# Minibinder variants against an Actinomycetes S1 RNA-binding domain-containing protein

Target, the S1 RNA-binding domain-containing protein: MLSGTVAAIERFGVFVALDEGPEHPVFPGVGFITIPELSWRRLEAASDVVQVGQRVSCEFLQFDTWNGEARLSLRASQPDPFQAFVDGIAVGRTLRGKVTKLVPFGVFVQVADGVEGLVHLRELTGTPSESPEGVVQVGDEVTVVVTEIDRERRRLALSRRQASPGLR

Starting binder, 68 residues: SIEALREYFEELFEELDEEYVRELAAEFIGEGYKDDLKKATKDALIEFLLALNLDDWDEIEEHIRERQ

Folding the sequences together gives this model.
């Protein structure tokens, strides 16, 4: 854990002036937190989590291979809601979720805060379809079965078809 | 803002070769569904990538930077 003060908020992340940081030949005493590393939760802006002048405690990740910046994480000291959720379930579990986005190959479904899965087009209904439009829409609540858990990518593979075998 | 990040990634993906965009999409679509990407337009592949979460975008940008 490294302590510092938020020095600037930029488009891609947040600069931190570290009290004591890893030695770096070009950027001593400065670290960078990318937007995803600010929170496990969905954000509208970095200012939802931090503000300039704020004292923060961060974990060091690595030096950036491109520019040598010390890369930091604010969220790494917090429990990952996806891992906590999937620790309590298994493949075959039936869940309820809300359709959040339609894409050419399927439908994203949120099953809990910070927990999302993909229903491939072939798993959306028992009848072949060329697109998810006309089958579901954003905001629909659906019942799905977990077919795969990808802990590394923090995503579930889901099937609407298997959750309701007679569904068209 | 998140909208600014989306615009950045959209432009980034549009500048990449279609086949490389297809390779990126293949990392996230799921093993049993990679064949569905073979006939996809570049626009469809980009739409899929833009629907991913922020962690995936960070991973994708790192992958792109390391290749270049």
């Amino acid at each position: 854990m490294l302590s510092g003060t938020v020095a600037a908020i930029e488009r891609f992340g947040v600069f931190v002036a570290l009290d004591e940081g890893p030695e770096h030949p070009v950027f001593p005493g400065v670290g960078f937190i990318t937007i995803p590393e600010l929170s496990w939760r969905r954000l509208e802006a970095a200012s939802d989590v931090v503000q300039v002048g704020q004292r923060v405690s961060c974990e060091f990740l690595q030096f950036d291979t491109w520019n040598g910046e010390a890369r930091l994480s604010l969220r790494a000291s917090q429990p990952d809601p996806f891992q906590a959720f999937v620790d309590g379930i298994a493949v075959g579990r039936t869940l309820r979720g809300k359709v959040t986005k339609l894409v050419p190959f399927g439908v994203f479904v949120q099953v809990a805060d910070g927990v999302e899965g993909l229903v491939h087009l072939r798993e959306l209904t028992g009848t072949p379809s060329e697109s998810p439009e006309g089958v579901v829409q954003v905001g629909d609540e659906v019942t799905v079965v977990v077919t795969e858990i990808d802990r590394e990518r923090r995503r579930l593979a889901l099937s609407r078809r298997q959750a309701s075998p007679g569904l068209r | 803002s998140i909208e600014a990040l989306r615009e950045y990634f959209e432009e980034l993906f549009e500048e990449l070769d279609e086949e490389y965009v297809r390779e990126l999409a293949a990392e996230f679509i799921g093993e049993g569904y990679k064949d569905d990407l073979k006939k996809a337009t570049k626009d469809a592949l980009i739409e899929f990538l833009l629907a991913l979460n922020l962690d995936d975008w960070d991973e994708i940008e790192e992958h792109i930077r390391e290749r270049q």

The site has two main patches. In one, binder helices 2 to 4 meet the target's hydrophobic P104, F105 and F108, bordered by H120, R122, R153 and R155. In the other, binder helices 1 and 5 meet target R11, F12, I35, P36, L43 and E44. All structures and binding outcomes here are computed predictions, not laboratory measurements. Each mutant is made from, and compared with, the incumbent, meaning the best design so far.

1. A40Y changes a binder loop alanine that rests against target F105. Here's what A40Y does to this binder: it raises predicted affinity. The tyrosine keeps the F105 contact, and its ring probably covers more of this hydrophobic patch than a methyl group can. Y40 is carried forward.

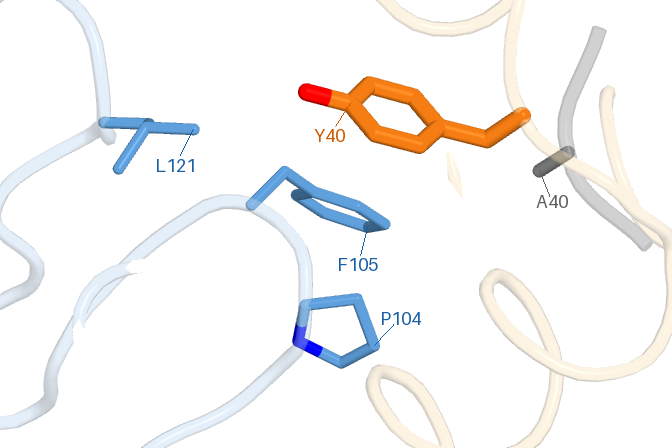
A40Y beside target P104, F105 and L121, with the old side chain gray, the new one orange and target residues blue. Dashes in these pictures mark polar contacts in a single prediction; the text follows the consensus of the predictions, so the two can differ.

2. Y33D replaces a helix 3 tyrosine that lies against target H120 and R122. Flag on Y33D: a predicted affinity loss. The mutant cannot be placed reliably on the target, so its contacts are unknown. A short carboxylate apparently cannot replace the ring's packing, even near an arginine. Y33 stays.

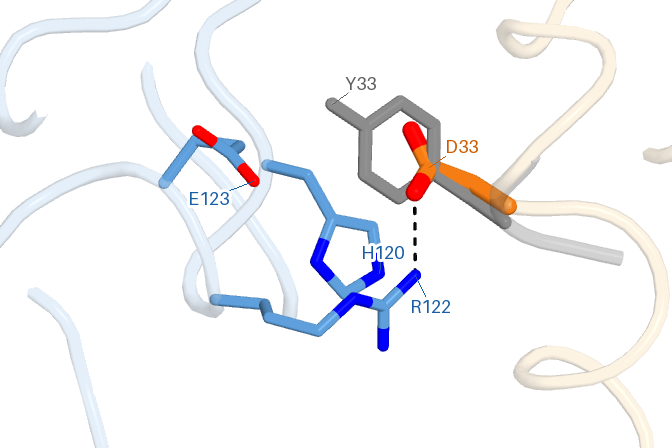
Y33D with target H120, R122 and E123.

3. Y40V puts valine in place of the loop tyrosine on target F105. Scoring Y40V suggests poorer predicted binding. Valine still touches F105, but binder L45 no longer does, and binder D36 loses its hydrogen bond to target H120. The short, branched side chain may seat this region less well. Y40 stays.

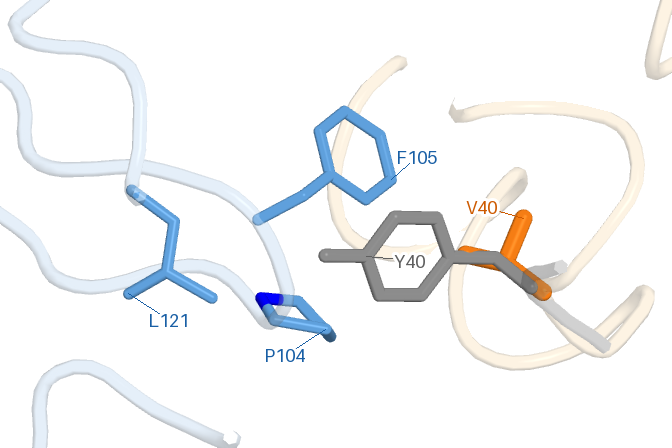
Y40V with target P104, F105 and L121.

4. D36Y/L54F alters both patches. In helix 3, D36 hydrogen-bonds to target H120 and forms a salt bridge with R122; in helix 5, L54 touches target I35 and P36. After D36Y/L54F, the binder is expected to bind far more loosely. No dependable binding mode emerges. Lost polar bonds, added bulk or both could be responsible, and neither change is kept.

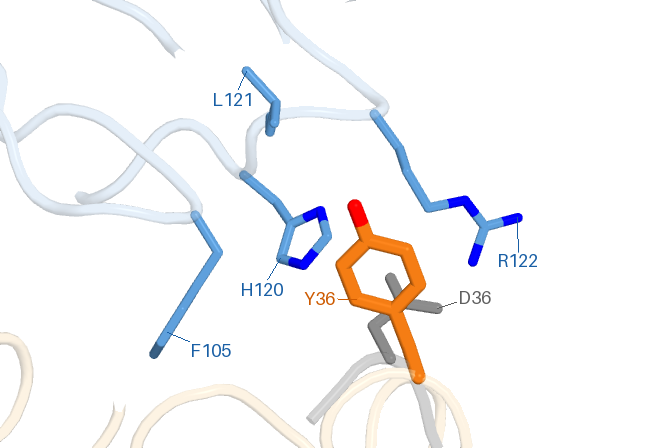
D36Y with target F105, H120, L121 and R122.

5. F28E replaces a helix 2 phenylalanine that leans on target R153. Quick pass on F28E: it seems to hurt predicted binding. The binder's placement becomes uncertain. An aromatic ring can lie along an arginine side chain, and that may matter more here than an opposite charge. F28 stays.

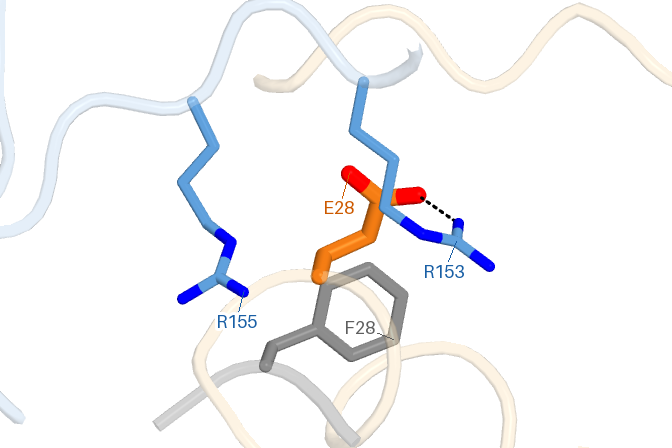
F28E with target R153 and R155.

6. D36Q swaps the aspartate bonded to target H120 and R122 for a longer, neutral amide. Here's what D36Q does: it lowers predicted affinity. Glutamine touches R122 but makes neither the salt bridge nor the H120 hydrogen bond, and the backbone hydrogen bond between binder G32 and target R122 also goes. Aspartate's charge and short reach probably suit this spot, and it stays.

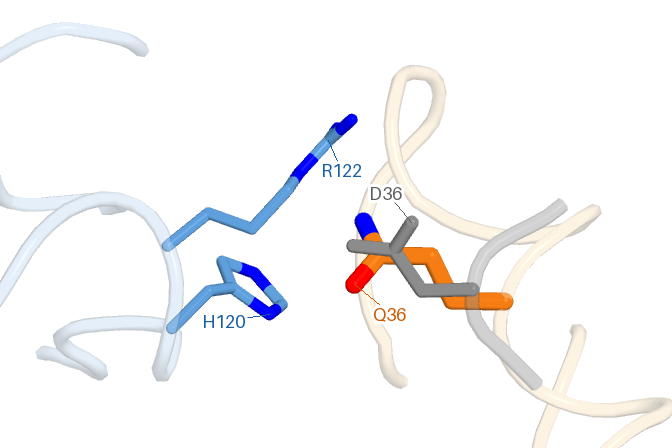
D36Q with target H120 and R122.

7. I29M/L54S changes a helix 2 isoleucine on target F105 and H120, and the helix 5 leucine on target I35 and P36. Flag on I29M/L54S: a large predicted affinity gain. M29 keeps both contacts and adds target L118, plausibly through its longer, flexible chain. S54 touches only P36, while binder I2 and L5 pick up target I35 and L5 also meets target R11. This mutant alone cannot divide the credit. Both changes enter the incumbent.

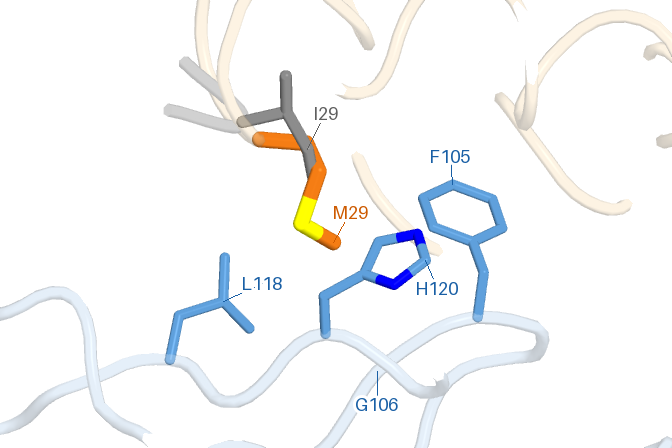
I29M with target F105, G106, L118 and H120.

8. S54L restores leucine where serine touches target P36, leaving M29 in place. Scoring S54L suggests poorer predicted binding. Leucine also touches P36, but binder I2 loses target I35 and binder Y8 loses target R11. Serine therefore seems to contribute in its own right, perhaps by leaving helix 1 room to settle. S54 stays.

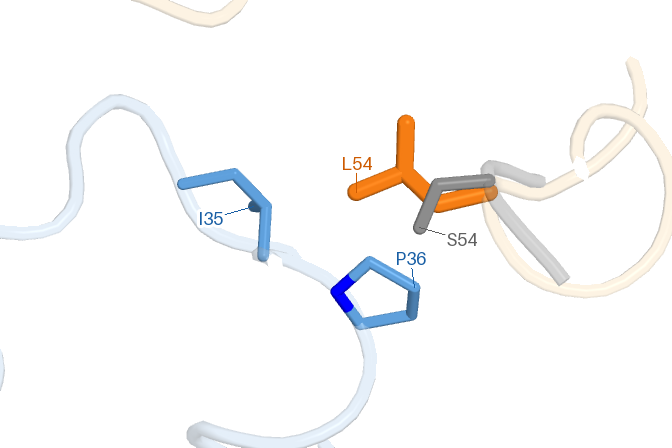
S54L with target I35 and P36.

9. I2P/D55S changes helices 1 and 5. I2 contacts target I35, L43 and E44, with a backbone-to-backbone hydrogen bond to E44, and D55 forms a salt bridge with target R75. After I2P/D55S, the binder is predicted to bind much more loosely. P2 only grazes E44, S55 trades the bridge for contact with target P36, and binder L5 and Y8 lose contacts too. Proline's missing backbone NH and the lost charge are both plausible causes. Neither change is kept.

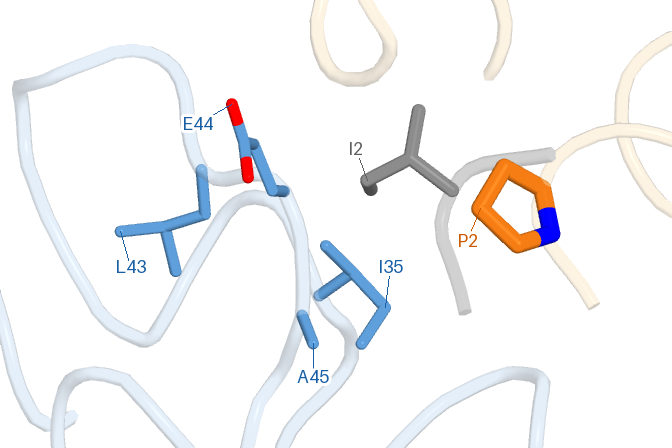
I2P with target I35, L43, E44 and A45.

10. M29D replaces the methionine lying against target F105, L118 and H120. Quick pass on M29D: it seems to hurt predicted binding badly. The complex has no trustworthy arrangement, likely because burying a charge in this largely hydrophobic spot is costly. M29 stays.

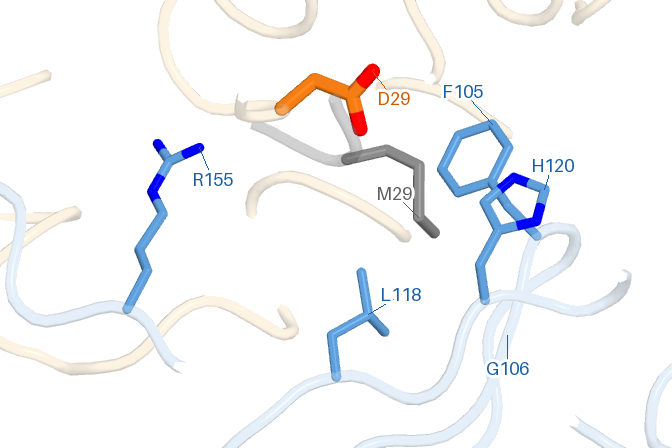
M29D with target F105, L118, H120 and R155.

11. F28I exchanges the ring on target R153 for a branched aliphatic chain. Here's what F28I does: it sharply lowers predicted affinity. Isoleucine touches target R155 instead, and binder E59 loses its salt bridge to R153. Hydrophobicity alone appears insufficient; the ring may hold R153 in position for its other partners. F28 stays.

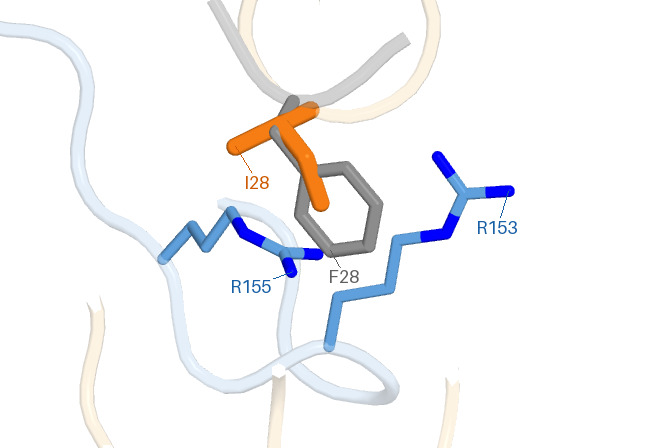
F28I with target R153 and R155.

12. D58Y changes a helix 5 aspartate that only brushes target T34 and P36. Flag on D58Y: a predicted affinity gain. Tyrosine packs against both and hydrogen-bonds to the backbone of target F12. Its reach and hydroxyl seem to outweigh the loss of binder I2's contact with target I35 and binder L5's with target R11. Y58 joins the incumbent.

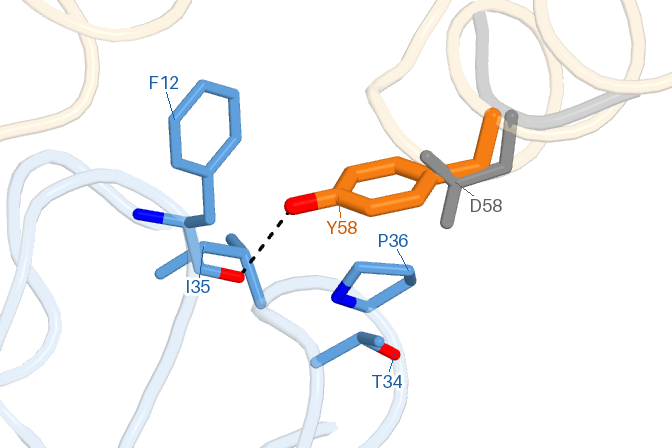
D58Y with target F12, T34, I35 and P36.

13. M29H puts histidine where methionine meets target F105, L118 and H120. Scoring M29H suggests poorer predicted binding. Histidine keeps the same partners, and binder Y33 gains target R122, so the contacts do not explain the loss. A rigid, polar ring may simply fit less well. M29 stays.

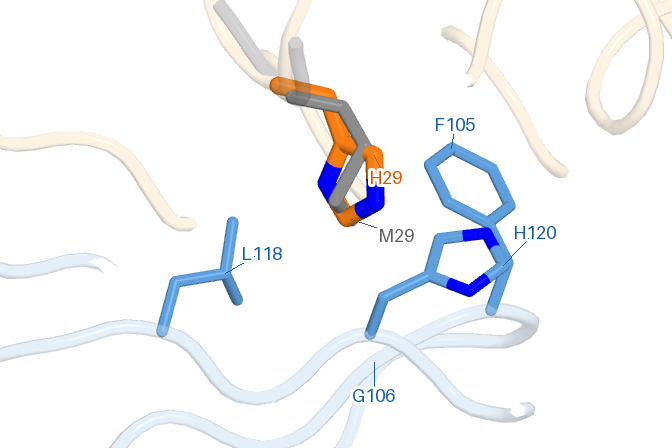
M29H with target F105, G106, L118 and H120.

14. F48W enlarges a helix 4 phenylalanine set against target F105, F108 and L118. After F48W, the binder is expected to bind far more loosely. Tryptophan keeps those partners and adds target R155, and binder F28, G32 and Y33 gain contacts. However, binder M29 loses L118, and binder E27 loses its packing and backbone hydrogen bond with target R153. The larger ring may displace helix 2. F48 stays.

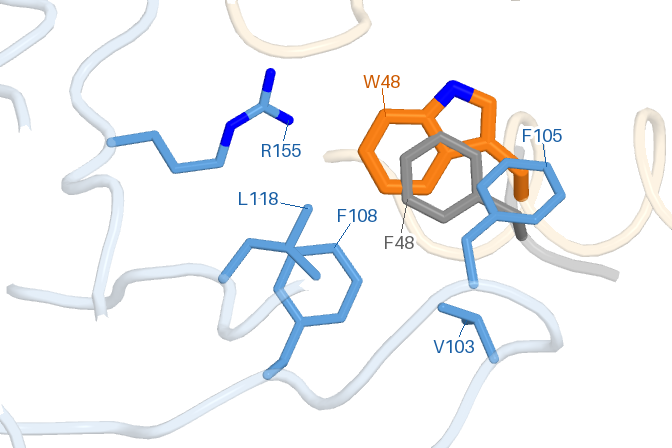
F48W with target V103, F105, F108, L118 and R155.

15. A4D changes a helix 1 alanine touching target R11. Quick pass on A4D: it seems about neutral for predicted binding. Aspartate touches R11 without forming a salt bridge, which may be why the charge adds little. Elsewhere, binder Y33 gains contact with target R122, while binder D36 loses its bridge to it. The incumbent keeps A4.

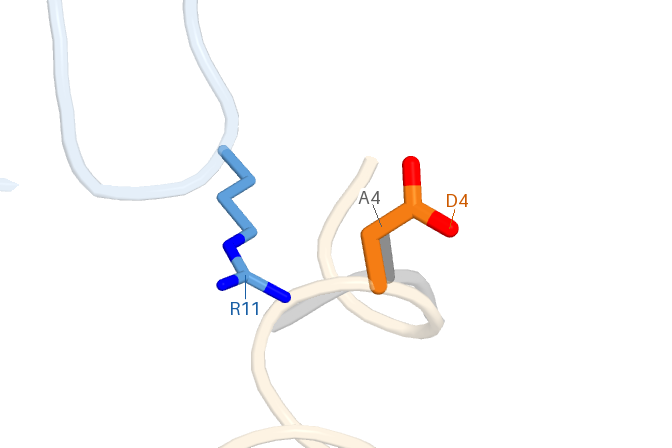
A4D with target R11.

16. S1W/Y40W replaces the N-terminal serine, which skims target R11, E44 and A45, and the loop tyrosine on target P104 and F105. Here's what S1W/Y40W does: it greatly lowers predicted affinity. The binder's position is unresolved. Either tryptophan might be too bulky, but their effects cannot be separated. Neither is kept.

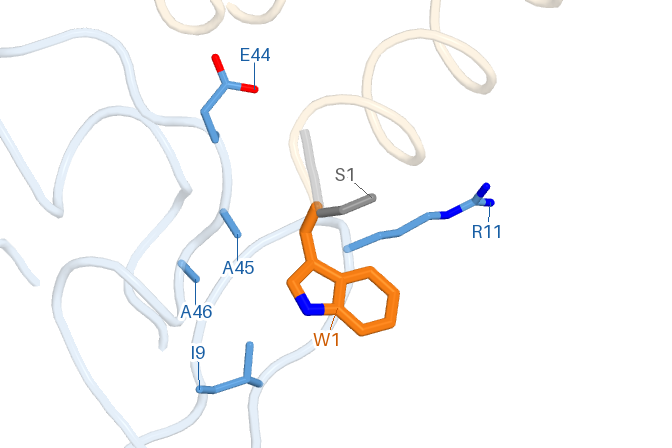
S1W, laid onto the incumbent's pose, with target I9, R11, E44, A45 and A46.

The best design overall is mutant 12, which carries I29M/A40Y/L54S/D58Y. It is predicted to bind far better than the start, and its interface is modelled with confidence.

Final binder: SIEALREYFEELFEELDEEYVRELAAEFMGEGYKDDLKKYTKDALIEFLLALNSDDWYEIEEHIRERQ

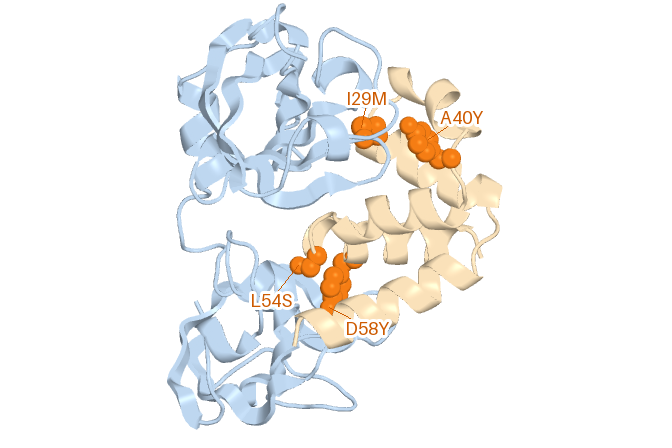
The final complex, with the target pale blue, the binder pale orange and the side chains of I29M/A40Y/L54S/D58Y as orange spheres.

Around target F105, the predictions favor closely fitted hydrophobic side chains: methionine at binder position 29 reaching target L118, tyrosine at 40 over target P104 and F105, and phenylalanine at 48 against target F105, F108 and L118. At the basic rim, they favor both rings and charge, with binder F28 on target R153, binder Y33 on target H120, and binder D36 bonded to target H120 and R122. At the other patch, they favor a small serine at binder position 54 and a tyrosine at 58 that covers target T34 and P36 and reaches the F12 backbone. Binder I2 and D55 are worth keeping, though they were only changed together.

The predictions disfavor aspartate or histidine at binder position 29, alanine or valine at 40, tryptophan at 48, leucine at 54 and glutamine at 36. They also disfavor giving up the rings at 28 and 33. A nearby target arginine is not reason enough to add an acid: doing so lowers predicted binding at 28 and 33 and makes little difference at 4.